# Mutating a minibinder against a Vibrionaceae NTP pyrophosphohydrolase

The target was an NTP pyrophosphohydrolase from Vibrionaceae, or possibly one domain of it. The binding site combined a glutamate-rich helix with loops bearing acidic, polar and hydrophobic side chains.

Target sequence: MQHFKGCKLVVHCNEQILTYKRDNISSISYPNCWDLPGGGREGNETPEDCALRELKEEFGIELCPSRIHYKQKVESHTGFGCAYFLAVTITESELREIQFGDEGQYWKLMDIETYLALPDAVPSNQQRIRGYLNL

The binder was a 70-residue protein with two helices joined by a loop.

Starting sequence: SLLEMKIRVARLMLQYSQNDHARYSRRQREAAAAGDSGYRQDIIRRRRERFRDDAAELAEVLAELLALQQ

Structure prediction before any mutation:
């Protein structure tokens, strides 16, 4: 298992993806920007376990690792270490069970092309989605 | 220079990690006072500890980068 610092997860529901708005606090990185589920590695978790733990903690959705259908090692956006970019697909029934946690302002299901065009999305997420889609 | 840029980025990342550690330290005290569930308090504690550990690691990275300027 290669070392990694964290992960980000594209969560598909039909033709849209699950996003959330970061807190509008000047002391954090990318305040008030649109972000994807994810976060830092804990212990010796695999990238899959890291991403799915964050999804459960932030959105209340529990999935097994077999649901991941894309995994790519990427360079951390700061240049210090590496991260993983992953993708899963959820059903509308699973979407309706969202219980949004305390990290961030609110969530939104968004068309991918809308997300890629946002002036206030976390840029590394946009770059990595383009790579995932071969754009 | 590349070294100067790495130093600036490391300083900024250290500041963000320290800010988040402080923020989650406050959240931990608030959750305990509010009687939040053990599950919720455990998430907050783990995030506080991760930010603390990130800051310690970044402080070491910054020290190494500054030594290279000598």
């Amino acid at each position: 298992m290669q070392h990694f610092k964290g992960c980000k997860l594209v969560v598909h529901c039909n033709e849209q993806i699950l996003t959330y708005k970061r807190d509008n606090i000047s002391s954090i990185s990318y305040p008030n920007c649109w972000d994807l589920p994810g976060g830092g590695r804990e212990g010796n978790e695999t990238p899959e376990d890291c991403a799915l733990r964050e999804l459960k903690e932030e959105f209340g959705i529990e999935l097994c690792p077999s649901r991941i259908h894309y995994k790519q090692k990427v360079e951390s956006h700061t240049g210090f270490g590496c991260a993983y970019f992953l993708a899963v697909t959820i059903t509308e029934s699973e979407l309706r069970e969202i219980q949004f946690g305390d990290e961030g302002q609110y969530w939104k299901l968004m068309d991918i092309e809308t997300y890629l065009a946002l002036p206030d999305a976390v840029p590394s997420n946009q770059q990595r989605i383009r790579g995932y889609l071969n754009l | 220079s590349l070294l100067e840029m790495k130093i600036r980025v490391a300083r900024l990342m250290l500041q963000y990690s320290q800010n988040d550690h402080a923020r989650y330290s406050r959240r931990q005290r608030e959750a305990a006072a509010a009687g939040d569930s053990g599950y919720r308090q455990d998430i907050i504690r783990r995030r506080r500890e991760r930010f603390r550990d990130d800051a310690a690691e970044l402080a070491e990275v910054l020290a190494e980068l500054l030594a290279l300027q000598q």

All structures and outcomes below were computed rather than measured, so real binding may differ.

## R47->L

The binder's R47, in its second helix, formed salt bridges with E54 and E57 on the target's acidic helix. For this binder, R47->L was predicted to hinder binding severely. The variant could not be placed reliably on the target, probably because leucine has neither the charge nor the reach to pair with those glutamates. The starting sequence remained the best design so far.

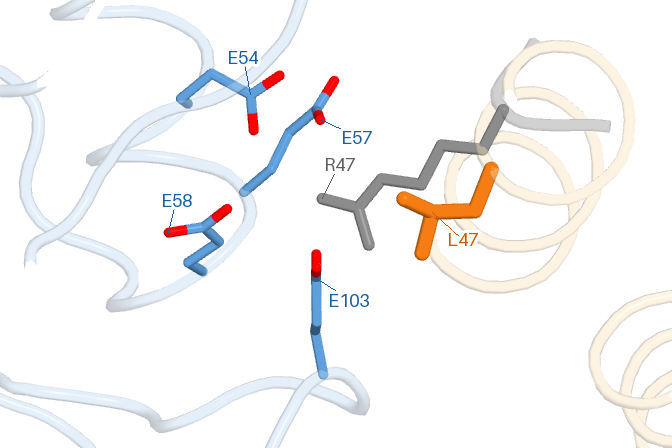
R47->L near target E54, E57, E58 and E103, with the old side chain in gray, the new one in orange and target residues in blue. Dashes in these pictures mark polar contacts in a single prediction; the discussion ignores those that don't recur across predictions.

## R23->M and R27->K

In the binder's first helix, R23 paired with target E103, and R27 with target D23 and E103. In our computational screen, R23->M with R27->K was predicted to weaken binding. No dependable bound structure emerged, and both arginines stayed. Removing one charge and shortening the side chain carrying the other may have loosened the hold on the acidic loops, though neither mutation could be blamed individually.

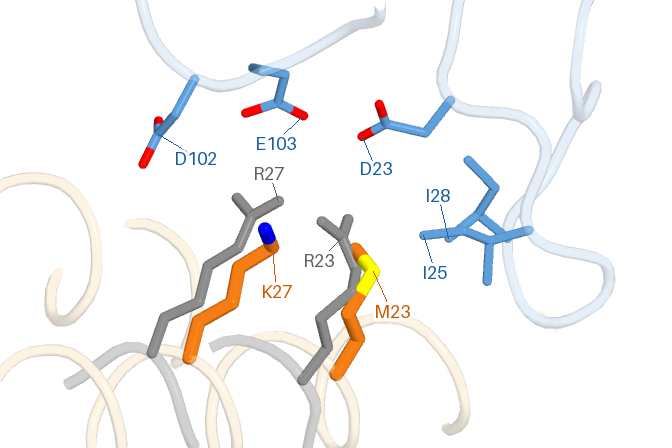
R23->M and R27->K beside target D23, I25, I28, D102 and E103.

## R50->K

R50, in the binder's second helix, lay against target G40 and bridged to E42 and E54, close to the target's like-charged R53. When the binder was changed by R50->K, predicted binding was impaired. The binding geometry became uncertain, and R50 was kept. Since lysine preserved the charge, arginine's broad guanidinium group may have been better at spanning the glutamates.

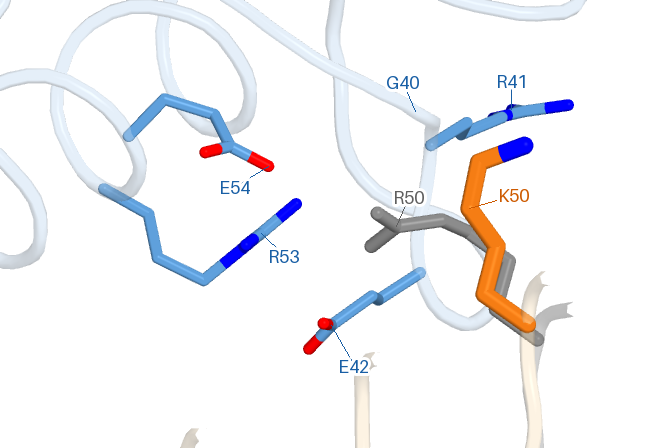
R50->K among target G40, R41, E42, R53 and E54.

## I43->G

The binder's I43, a helical turn from R47, rested against target E57. The computed change in binding for I43->G was a large decrease. There was no trustworthy complex to inspect, but glycine removes the side chain and tends to destabilize helices, and either could have mattered. The mutation was dropped.

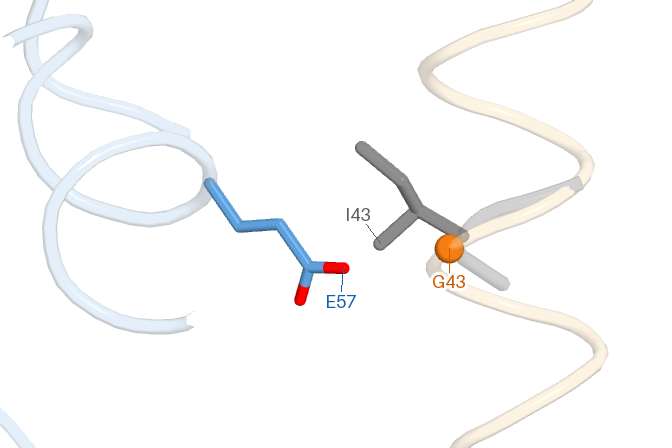
I43->G next to target E57.

## Y24->R and I43->H

Y24, in the binder's first helix, hydrogen-bonded to target E103, while I43 touched target E57. As for Y24->R with I43->H, the binder ended up with far worse predicted binding. Its position on the target was unresolved, and neither mutation was kept. Losing the tyrosine's hydrogen bond, the isoleucine's nonpolar surface or both may have outweighed any benefit of added positive charge.

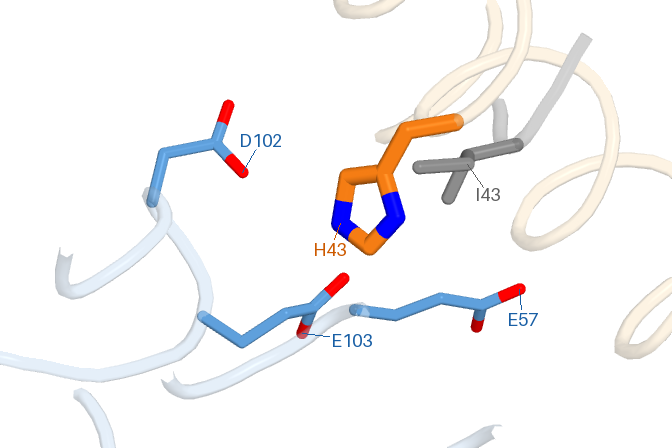
I43->H with target E57, D102 and E103.

## I43->V and R47->Y

The binder's I43 and R47 both met target E57, and R47 also reached target E54. The variant carrying I43->V and R47->Y was expected to bind much worse. It yielded no reliable arrangement and was discarded. Losing the charge at position 47 was a plausible cause, given the leucine result, although the smaller valine could also have contributed.

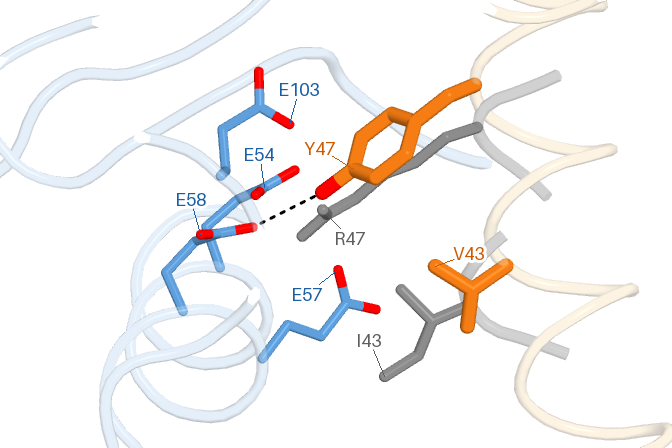
R47->Y and I43->V facing target E54, E57, E58 and E103.

## R27->N

The binder's R27 linked target D23 and E103 through salt bridges. For this binder, R27->N hindered predicted binding. The new contacts could not be established, but short, neutral asparagine seemed unlikely to replace those bridges. The starting sequence was still the best design so far.

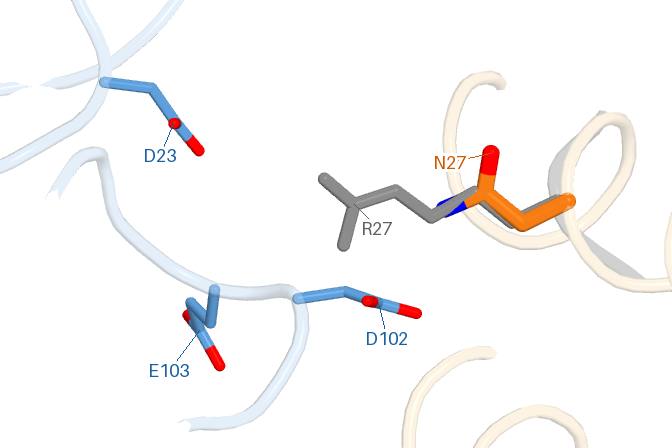
R27->N near target D23, D102 and E103.

## D36->S and R40->K

D36, in the binder's loop, had no stable contact with the target, while R40, in the second helix, leaned on target D102 and formed a salt bridge with it. In our screen, D36->S with R40->K was predicted to strengthen binding.

S36 also made no lasting contact, and K40 kept the salt bridge without the packing. Farther along the helix, the binder's L65 gained contact with target F80. Removing a negative charge from a binder facing an acidic site may have helped, but the local contacts did not explain the gain. Both mutations were carried forward in the new best design so far.

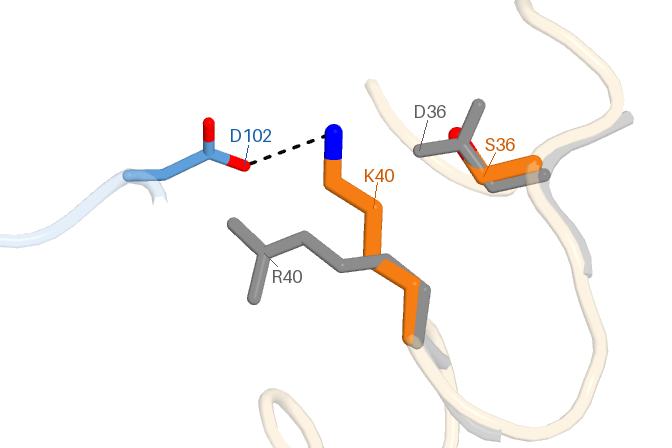
R40->K and D36->S with target D102.

## D20->E and A32->R

In the binder's first helix, D20 only grazed target I28, and A32 had no regular partner. The binder was changed by D20->E and A32->R, and a large predicted impairment followed. The complex could not be modelled with confidence, and the sparse original contacts offered no explanation. Both mutations were set aside.

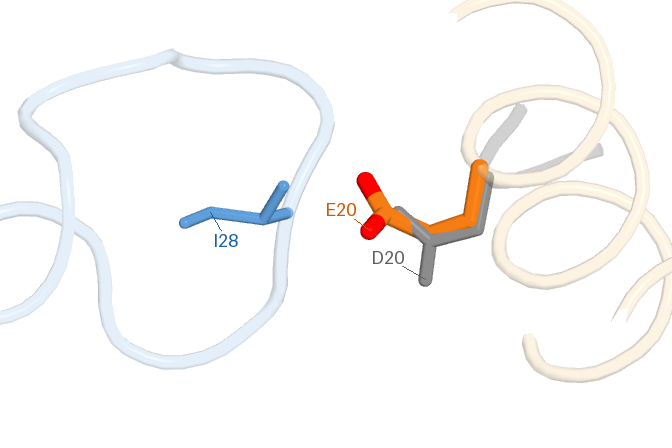
D20->E beside target I28.

## M13->W

M13, in the binder's first helix, sat against T78 in a target loop. The computed change in binding for M13->W was a large increase.

Tryptophan kept the contact with target T78 and extended to S29 and H77, while the binder's R23 settled against target I28. The broad indole ring probably filled space between two target loops that the slender methionine had left open. This variant became the best design so far.

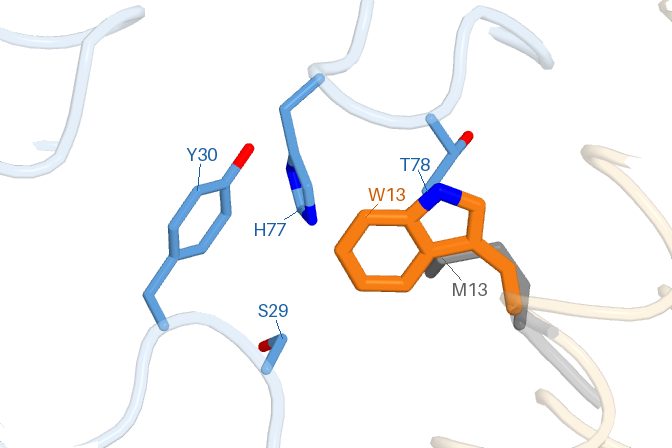
M13->W among target S29, Y30, H77 and T78.

## R47->H

In the best design so far, the binder's R47 formed salt bridges with target E54, E57, E58 and E103. As for R47->H, the binder ended up binding far worse in the prediction.

Histidine made no persistent contact, and the binder's R50 also lost its bridge to target E54. Shorter and mostly neutral, histidine probably shared the limitation of leucine and tyrosine, lacking a positive charge that could reach the glutamate cluster. R47 stayed.

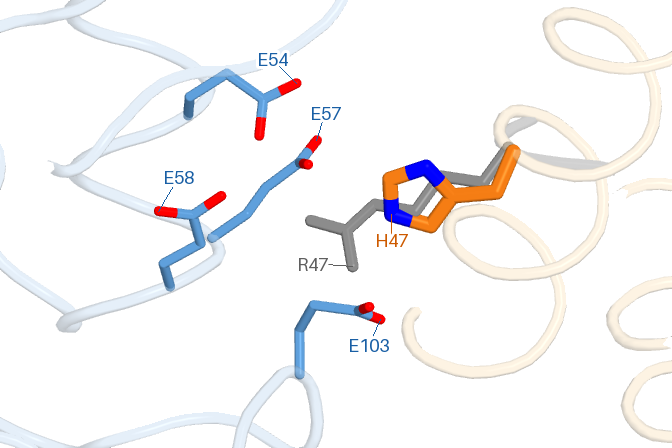
R47->H facing target E54, E57, E58 and E103.

## D20->Y

The binder's D20 still made only glancing contact with target I28. The D20->Y variant was expected to bind the target much worse.

Tyrosine lay against target I28 and hydrogen-bonded to target R22, and the binder's R27 gained a bridge to target D102. However, R27 lost target D23, and the binder's R23 lost target I28 and E103. The ring may have won its own contacts by displacing more valuable neighbors, so D20 was retained.

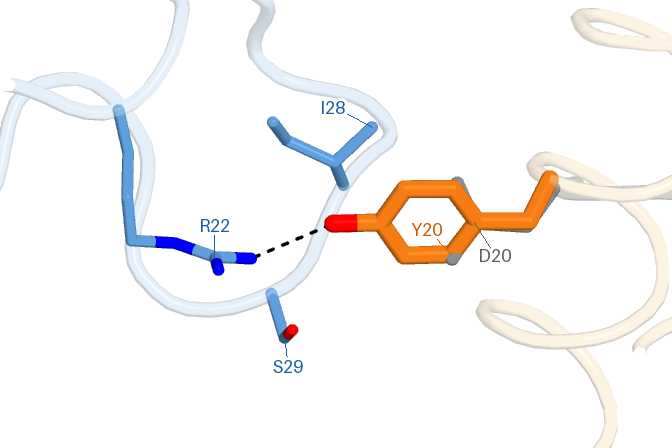
D20->Y near target R22, I28 and S29.

## V9->R

V9, early in the binder's first helix, touched target F80. For this binder, V9->R was predicted to help binding.

Arginine lay along both T78 and F80 of the target without forming a salt bridge. The benefit therefore seemed to come from a longer side chain covering more of the loop, although general attraction to the acidic site could have contributed. R9 joined the best design so far.

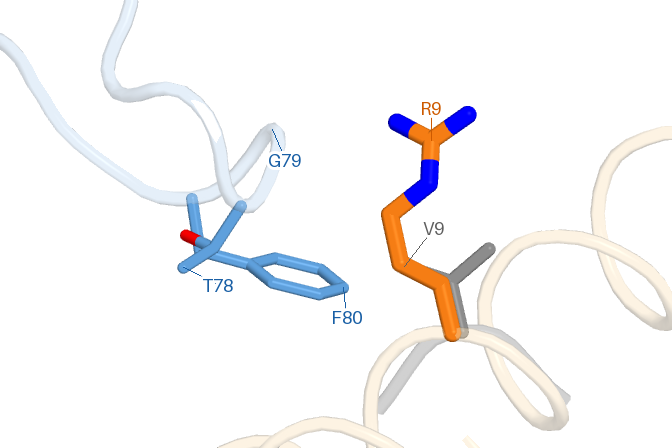
V9->R beside target T78, G79 and F80.

## V61->I

V61, in the binder's second helix, also rested on target F80. In our screen, V61->I was predicted to leave binding essentially unchanged. Isoleucine made the same contact, suggesting that valine already supplied enough hydrophobic surface. V61 was kept.

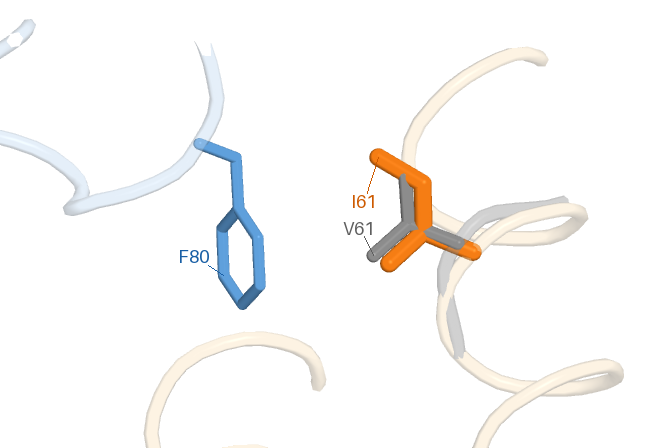
V61->I next to target F80.

## K40->R

The binder's K40 paired with target D102. The binder was changed by K40->R, restoring the original residue, with no net effect on predicted binding.

Arginine made the same salt bridge, so either positive side chain appeared adequate, and K40 stayed. This hinted that D36->S lay behind the earlier joint gain, though the binder had since changed at other positions.

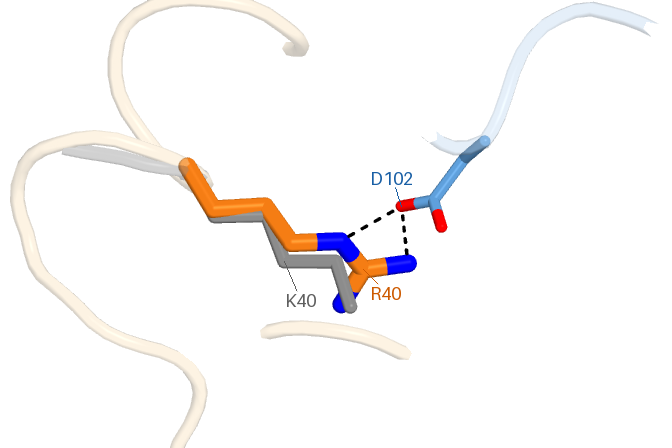
K40->R beside target D102.

## Y39->E

Y39, in the binder's second helix, brushed target K56 and E57. The computed change in binding for Y39->E was negligible. Glutamate found no steady partner, and the binder's R23 lost a bridge to target D23 at no evident cost. Position 39 seemed peripheral, and the mutation was not adopted.

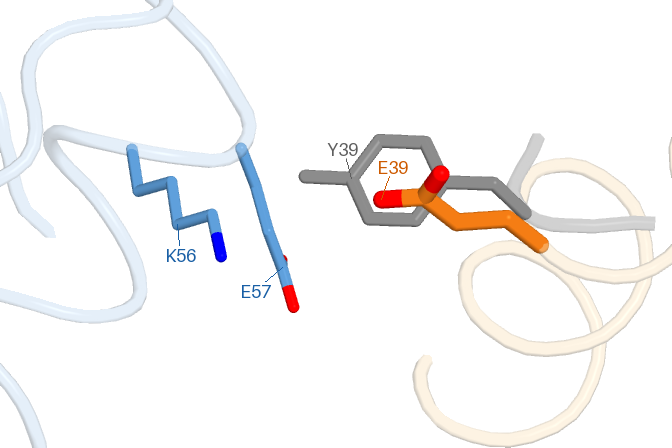
Y39->E near target K56 and E57.

## A10->M

A10, in the binder's first helix, nestled against target F80. As for A10->M, the binder ended up with about the same predicted binding as before.

Methionine only skimmed target T78 and F80. The binder's E57 gained contact with F80 and its L58 with T78, while its R9 and L65 both lost F80. These exchanges apparently cancelled out, and A10 remained.

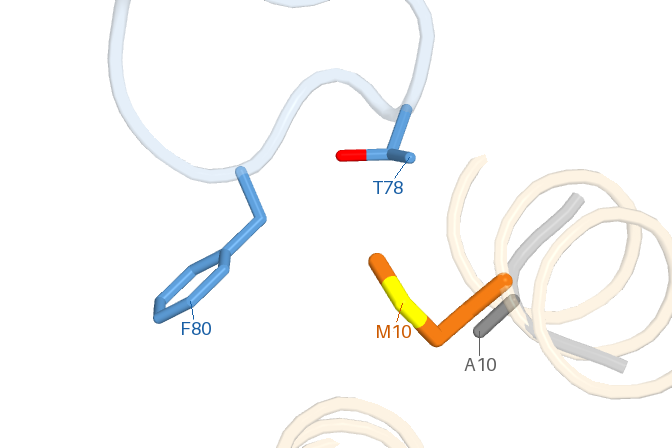
A10->M beside target T78 and F80.

## The final design

The best design overall carried V9->R, M13->W, D36->S and R40->K. It was predicted to bind far better than the start, with a confidently modelled interface.

Final sequence: SLLEMKIRRARLWLQYSQNDHARYSRRQREAAAAGSSGYKQDIIRRRRERFRDDAAELAEVLAELLALQQ

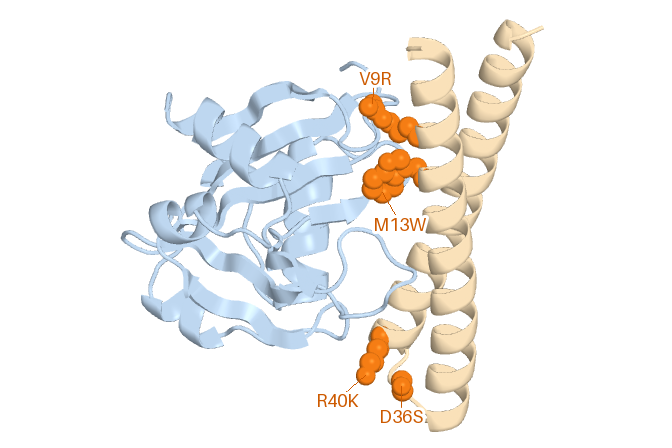
The whole final complex, with the target in pale blue, the binder in pale orange and the side chains that differ from the start as orange spheres.

## What this target wanted from a binder

The predictions favored long, positive side chains facing the target's acidic residues. The binder's R47 engaged target E54, E57, E58 and E103, its R50 bridged E42 and E54, and its R23 and R27 held D23 and E103. Lysine served as well as arginine at binder position 40, but fell short at 50. Beside this network, isoleucine was the preferred residue among those tried at binder position 43. The binder's R46, Y24, Y16 and N19 also made contacts, but their individual importance was untested.

Around the target's S29, H77, T78 and F80, the predictions favored surface coverage: a large aromatic ring at binder position 13 and a long side chain at 9. The binder's nonpolar A10, V61 and L65 completed the packing around F80, and extra bulk at 10 or 61 added nothing. A neutral residue at binder position 36 may also have been preferable to an acidic one.

The changes to avoid, according to the predictions, were removing the charge at binder position 27 or 47, putting glycine at 43, and placing a bulky ring at 20, where new contacts came at the expense of those made by neighboring arginines.